Interviewer: The target is a bacterial arsenite methyltransferase: MAGFFNPEDIIKELELREDMSAAEFGSGAGIFAILLAKKLRLGKVYGLDIQEEKLSSLKNRAALEKVLNIETILCDLEAVKGSALPNNSIDVILICNVLFQAENKSAIIIEAKRVVKPGGQVLIIDWKDGASFGPKEGKISPEQVKKIAMEAGLTLKKEIDAGSYHYGLLFTE

The starting design is a 65-residue minibinder: MEERLTLSEVREMAERDGLDYEEFMDFYKDQGFEIPDVGPDELLTPEQRQAILDFYEFYKRQMNQ

Structure prediction before any mutation:
């Protein structure tokens, strides 16, 4: 088993159609956003981050790779309706390495539930407990994530292999 | 991967691979790793070395697509 997950293998765990919309909560430099945008050729991908510099980097990379269907949103996902996306508007939401940094982790999961369409997918990837390296604080166990997500109304579809350091949880609405 | 490594050598690795060292280290930090608090020619601990090398290969693979 490789130490870090391969984003392309992660994307294969999703049920994707070319005309779907997707959002990456905490997009960073947009590794998943770019990959999703290439798969969702007739749809749109939203990259959401609180840091303007990360979104500028994503825009630059998208331009270099001639990816035209990415939109960026500068936002605070811990705020109420923090994504600024409409209710039930997104087919696929990906939250990767965000929850460990967040103070109000449940707010982010609740926002994903608000935004995801009925029958849509929410994929959460974050750090396993007890790793000898990686974040020393802020980790949230997969059991706690499952509890929050299911209380918000999401259903666990499967657990995915996200390498040695991370867990992956795929939910449906 | 069990060998010695310094931050200066990570920078040299990035330059040889056509990658931006500061961008890699920022990406590394964003994943929740602590940036080593050492001088550029100071040896990294085995744990620091392993995390940096593993993550560097992941980063390099993504940037070369």
């Amino acid at each position: 088993m490789a130490g870090f997950f391969n984003p392309e293998d992660i994307i294969k765990e999703l049920e994707l159609r070319e005309d779907m919309s997707a959002a990456e909560f905490g997009s960073g430099a947009g590794i998943f956003a770019i990959l999703l945008a290439k798969k969702l050729r007739l749809g749109k991908v939203y990259g959401l981050d609180i840091q303007e510099e990360k979104l500028s980097s994503l825009k630059n990379r998208a331009a270099l790779e001639k990816v035209l269907n990415i939109e960026t949103i500068l936002c605070d996902l811990e705020a109420v309706k923090g994504s600024a996306l409409p209710n039930n508007s997104i087919d696929v939401i990906l939250i990767c390495n965000v929850l460990f940094q967040a103070e109000n982790k449940s707010a982010i999961i609740i926002e994903a539930k608000r935004v995801v369409k009925p029958g849509g997918q929410v994929l959460i990837i974050d750090w396993k407990d007890g790793a000898s390296f990686g974040p020393k604080e802020g980790k949230i166990s997969p059991e706690q994530v499952k509890k929050i997500a299911m209380e918000a109304g999401l259903t666990l579809k499967k657990e995915i292999d996200a390498g040695s350091y991370h867990y992956g949880l795929l939910f449906t609405e | 991967m069990e060998e010695r490594l310094t931050l200066s050598e990570v920078r040299e690795m990035a330059e040889r691979d056509g990658l931006d060292y500061e961008e890699f280290m920022d990406f590394y930090k964003d994943q929740g790793f602590e940036i080593p608090d050492v001088g550029p020619d100071e040896l990294l601990t085995p744990e620091q070395r392993q995390a940096i090398l593993d993550f560097y290969e992941f980063y390099k693979r993504q940037m070369n697509q």

What is the site like?

Designer: It offers the target's aromatic Phe4, Trp127, Phe133 and Tyr165, nonpolar Pro7 and Ile31, and charged Lys54 and Arg61. The starting binder has no reliable placement there. None of these binders has been made or assayed; structures and binding effects alike are predictions.

Interviewer: How do D54F and R61N, in the binder's third helix, look for binding?

Designer: Poor; predicted binding deteriorates. With no dependable pose, contacts can't explain why.

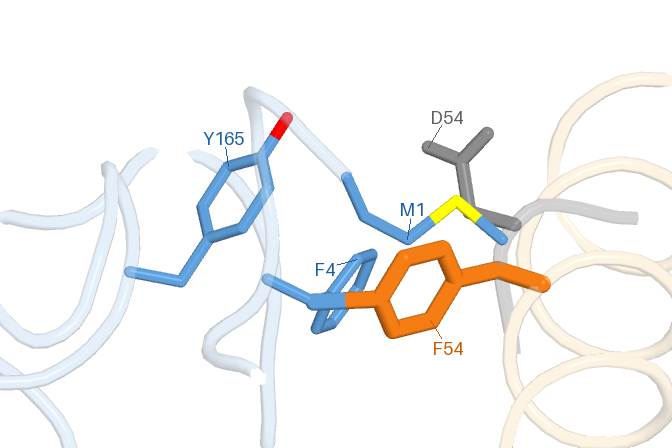
D54F with target Met1, Phe4 and Tyr165; the old side chain is gray, the new orange and the target's residues blue. Throughout, dashed lines are the polar contacts of just the one model drawn; the text follows the consensus of the predictions, so the two can differ.

Interviewer: What's Y28F, in the second helix, likely to do to binding?

Designer: Likely nothing. Removing the hydroxyl leaves the placement uncertain, and we keep the starting design.

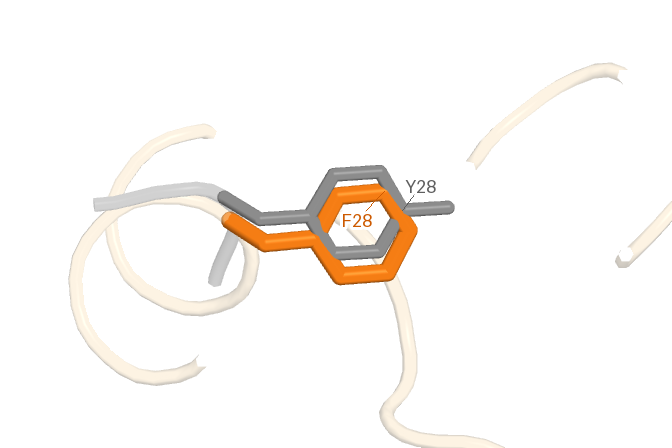
The binder's Y28F mutation.

Interviewer: Does a mutant with D30F in that helix and F33V in the following loop outperform the start?

Designer: No, it's predicted to underperform, again without a trustworthy pose to interpret.

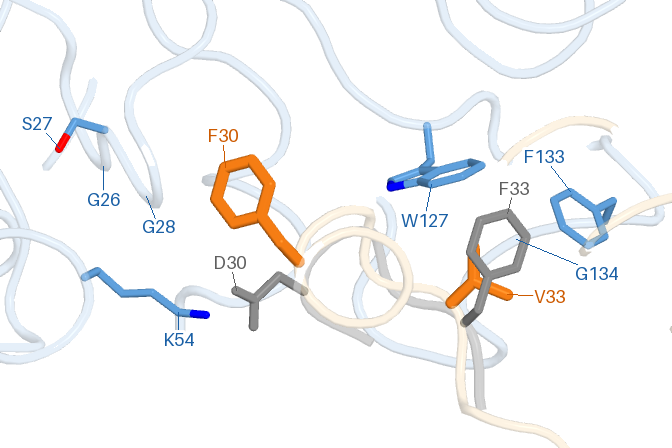
F33V and D30F with target Lys54, Trp127 and Phe133.

Interviewer: I need something at least as good as the start. Does a mutant with F27L in the second helix and F55L in the third clear that bar?

Designer: No, its predicted binding falls short. Two aromatic rings give way to smaller leucines, but the placement is still too uncertain to show why that matters.

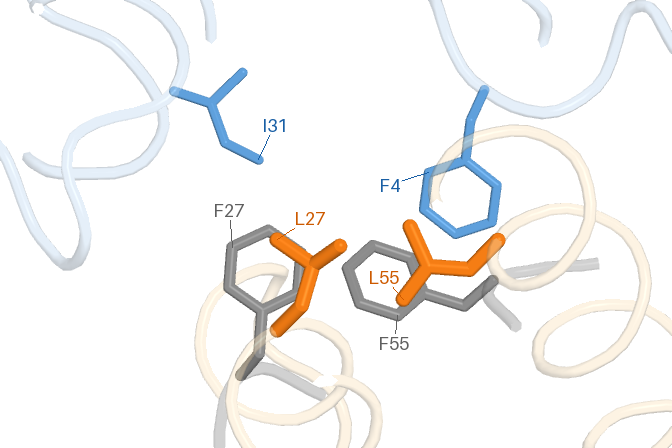
F27L and F55L with target Phe4 and Ile31.

Interviewer: How's binding affected by the loop mutation E34Q?

Designer: Positively, in the predictions, so it stays. A pose emerges: Gln34 hydrogen-bonds to the backbone of target Ser132 and Gly134, pairs backbones with Phe133, and rests against Phe133 and Lys136. Unlike glutamate, its amide can donate hydrogen bonds, which may suit this loop.

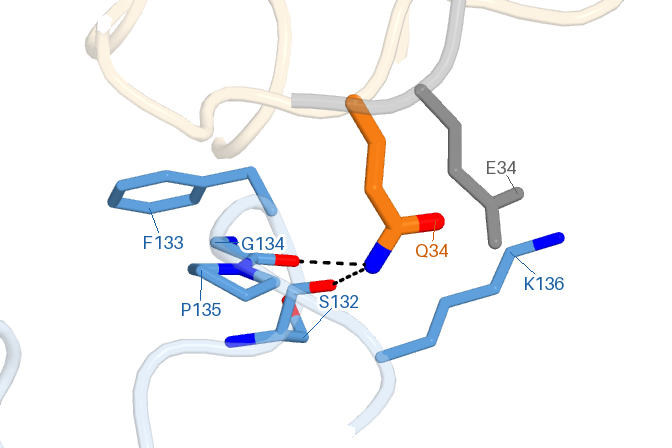
E34Q with target Ser132 through Lys136.

Interviewer: Binder Phe33 nestles among target Phe4, Trp127, Phe133 and Tyr165, Ala51 meets target Phe133, and Asp54 hydrogen-bonds to target Tyr165. Do F33Y, A51E and D54E cost us anything?

Designer: Yes, predicted binding is lost. The pose becomes uncertain. Added polarity may disturb the aromatic patch, though no mutation can be singled out.

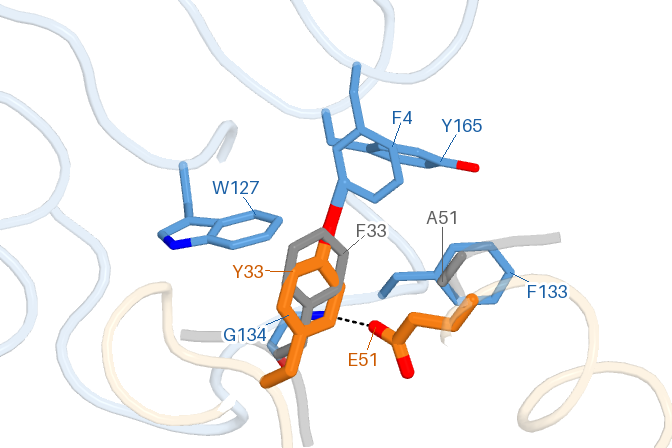
F33Y and A51E with target Phe4, Trp127, Phe133 and Tyr165.

Interviewer: Phe58, in the binder's third helix, lies against target Phe4, Pro7 and Ile31. How does F58Y look?

Designer: Very poor; predicted binding deteriorates greatly, and no reliable pose remains. That greasy patch probably can't accommodate a hydroxyl.

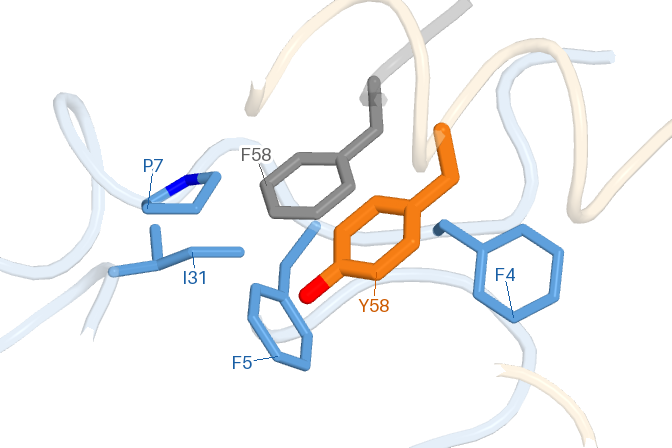
F58Y with target Phe4, Phe5, Pro7 and Ile31.

Interviewer: Second-helix Phe27 contacts target Ala29 and Ile31, while third-helix Gln62 grazes target Pro7 and Ile31. What are F27E and Q62Y likely to do to binding?

Designer: Likely enhance it, and both are kept. Glu27 forms a salt bridge with target Lys54, replacing one from binder Asp26. Tyr62 covers target Pro7, Glu8 and Ile31, hydrogen-bonds to Asn6, and makes a backbone hydrogen bond with target Arg61. Either the charge pairing or the broader packing could be responsible.

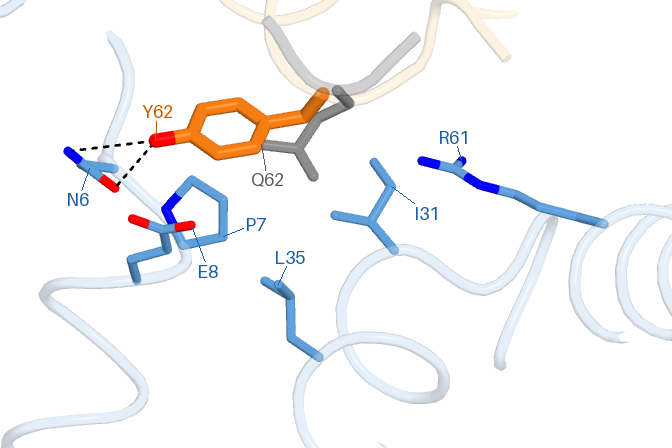
Q62Y with target Asn6, Pro7, Glu8, Ile31 and Arg61.

Interviewer: The binder's loop residue Gly32 brushes target Phe100, Trp127 and Pro135, and Asp54 holds target Tyr165. Does the G32I, D54A mutant outperform the best design so far?

Designer: No, it's expected to underperform badly. The binder can no longer be placed dependably. Isoleucine may crowd the loop, and alanine can't keep aspartate's hydrogen bond.

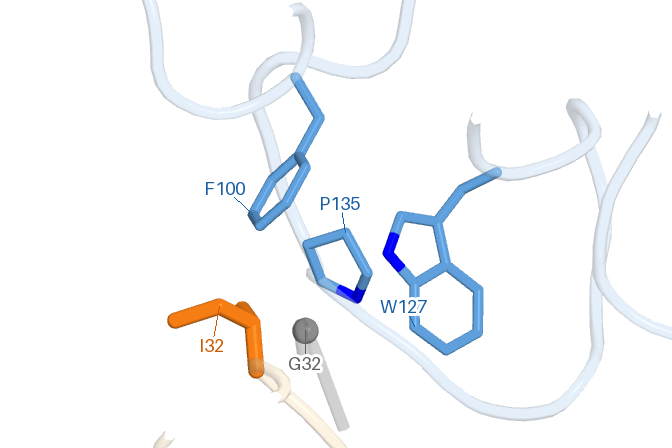
G32I with target Phe100, Trp127 and Pro135.

Interviewer: Binder Phe55 touches target Phe4, and Tyr62 bonds to target Asn6. Is the F55H, Y62F mutant at least as good as the best design so far?

Designer: No, it falls short in the model. His55 still touches target Phe4, but Phe62 loses the Asn6 bond and settles against target Ile31, Ile34 and Arg61. The missing hydroxyl or the more polar histidine could explain it.

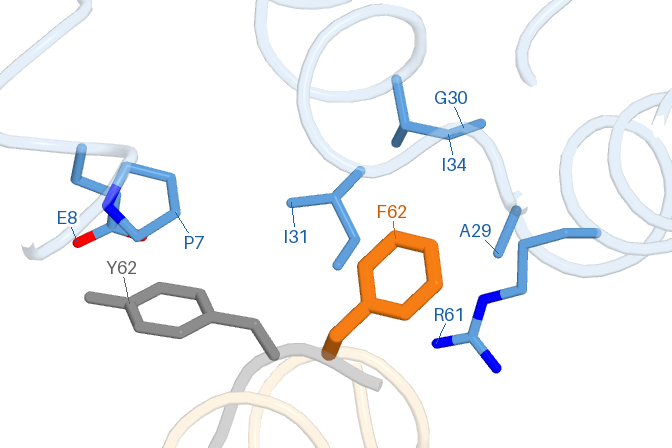
Y62F with target Pro7, Ile31, Ile34 and Arg61.

Interviewer: Pro46, in the binder's third helix, makes no lasting target contact. How's binding affected by P46L?

Designer: It isn't, really, in the predictions, probably because leucine doesn't engage the target either. Proline stays.

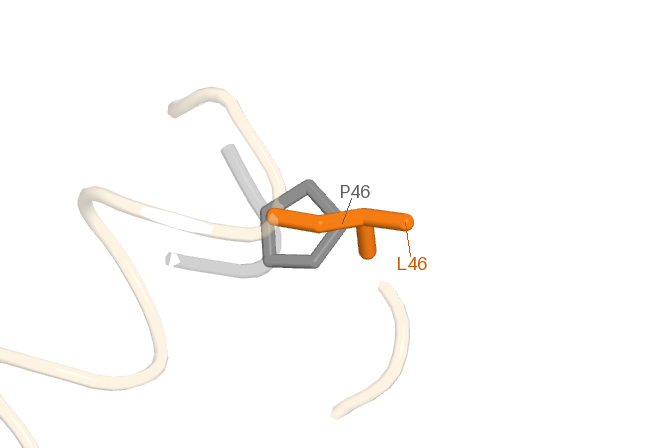
The binder's P46L mutation.

Interviewer: D54V and Y62R replace the hydrogen-bond partners of target Tyr165 and Asn6. Do they cost us anything?

Designer: Yes, a great deal of predicted binding is lost, and the placement becomes unreliable. Valine's side chain can't hydrogen-bond, and arginine may be repelled by target Arg61.

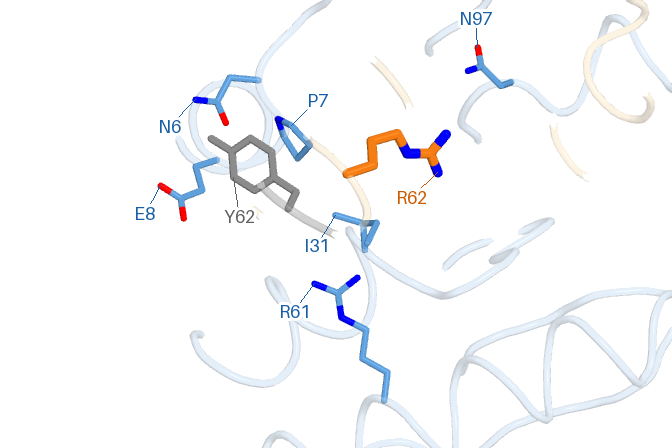
Y62R with target Asn6, Pro7, Glu8, Ile31 and Arg61.

Interviewer: In the binder's loops, Thr45 has no steady partner and Met63 leans on target Ile31. How do T45E and M63F look?

Designer: Promising: predicted binding improves, and both carry forward. Phe63 spans target Ala29 and Ile31, while Glu45 skims target Phe133. Binder Gln48 also meets Phe133 as binder Phe33 and Ala51 leave it. The new ring plausibly helps, but its effect isn't isolated.

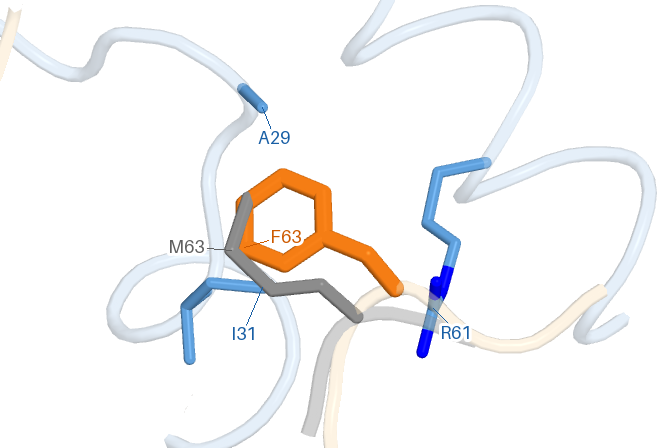
M63F with target Ala29, Ile31 and Arg61.

Interviewer: The binder's helical Tyr28 and Tyr59 and its tail residue Asn64 all lack stable target contacts. What are Y28F, Y59F and N64Q likely to do to binding?

Designer: Likely enhance it, so all three stay. None gains a target contact, and binder Phe58 loses target Ile31, so the contacts don't explain the computed improvement.

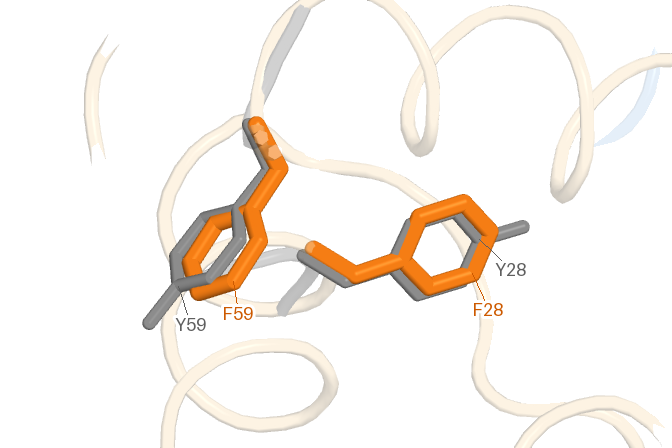
The binder's Y28F and Y59F mutations.

Interviewer: Binder Asp54 contacts target Gly3 and Tyr165, binder Arg61 grazes target Asn6, and Tyr62 bonds to that same asparagine. Does a mutant with D54F, R61Y and Y62I outperform the best design so far?

Designer: No, it's predicted to underperform by a wide margin. The pose shifts: Phe54 meets target Phe4 and Phe5, Tyr61 bonds to target Glu8, and Ile62 reaches target Leu35. These apparently can't replace the lost hydrogen bonds and packing.

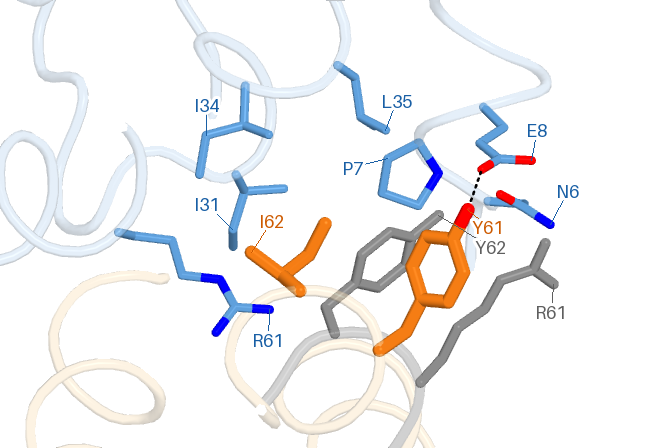
Y62I and R61Y with target Asn6, Glu8, Leu35 and Arg61.

Interviewer: The binder's loop Asp20 and third-helix Glu57 don't consistently touch the target. Does the D20S, E57A mutant at least equal the best design so far?

Designer: Yes, it matches it in predicted binding. Neither replacement engages the target, and neither is kept.

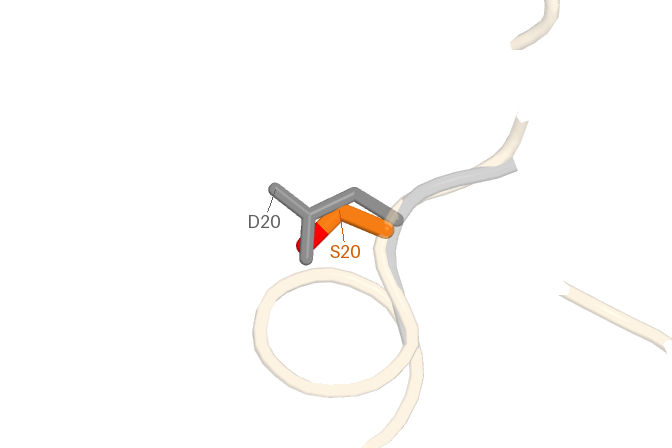
The binder's D20S mutation.

Interviewer: First-helix Glu9 and second-helix Asp26 also lack steady target partners. How's binding affected by E9V with D26E?

Designer: It isn't, really, in the model, presumably because neither gains a partner. We leave both out.

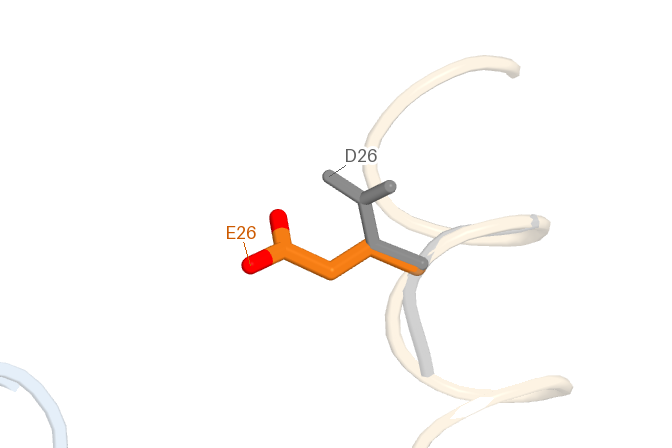
The binder's D26E mutation.

Interviewer: Second-helix Tyr21 has no persistent target contact either. Does Y21F with D26E cost us anything?

Designer: No cost; predicted binding holds, though neither is adopted. Neither new residue engages the target. Binder Glu27 loses its salt bridge to target Lys54, suggesting that link is dispensable.

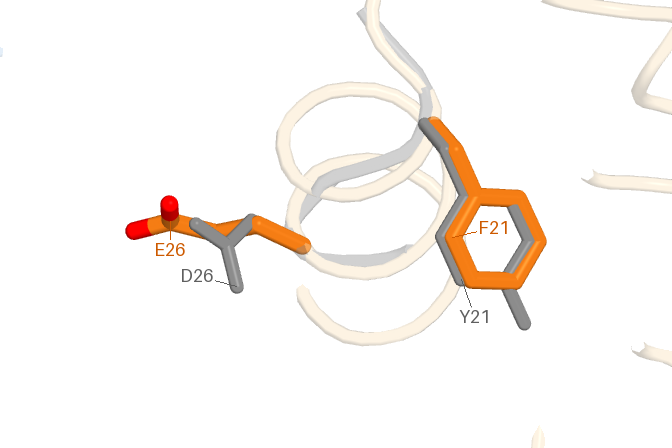
The binder's D26E and Y21F mutations.

Interviewer: Which design is best overall?

Designer: The one carrying F27E, Y28F, E34Q, T45E, Y59F, Q62Y, M63F and N64Q. It has a confidently modelled interface and is predicted to bind far better than the start: MEERLTLSEVREMAERDGLDYEEFMDEFKDQGFQIPDVGPDELLEPEQRQAILDFYEFFKRYFQQ

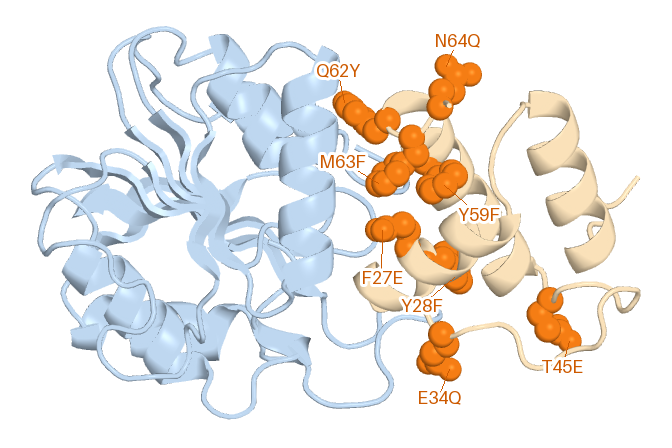
The final complex, with the target pale blue, the binder pale orange and the mutated side chains as orange spheres.

Interviewer: So what does this target want from a binder?

Designer: The predictions favor aromatic packing edged with hydrogen bonds. Binder phenylalanines at 33, 55 and 58 gather around target Phe4, and another at 63 covers target Ala29 and Ile31. Glutamine at 34 grips the backbone around target Phe133, and is the one gain traced to a single mutation. Tyrosine at 62 bonds to target Asn6, aspartate at 54 to target Tyr165, and glutamine at 31 to target Asn97. Acidic residues at 27 and 30 pair with target Lys54, though the bridge from 27 seems optional.

They argue most directly against a hydroxyl on binder Phe58. Every mutant replacing binder Gly32, Phe33, Asp54, Phe55 or Tyr62 is also predicted to fare worse, so those are best preserved, although each was changed only alongside other mutations.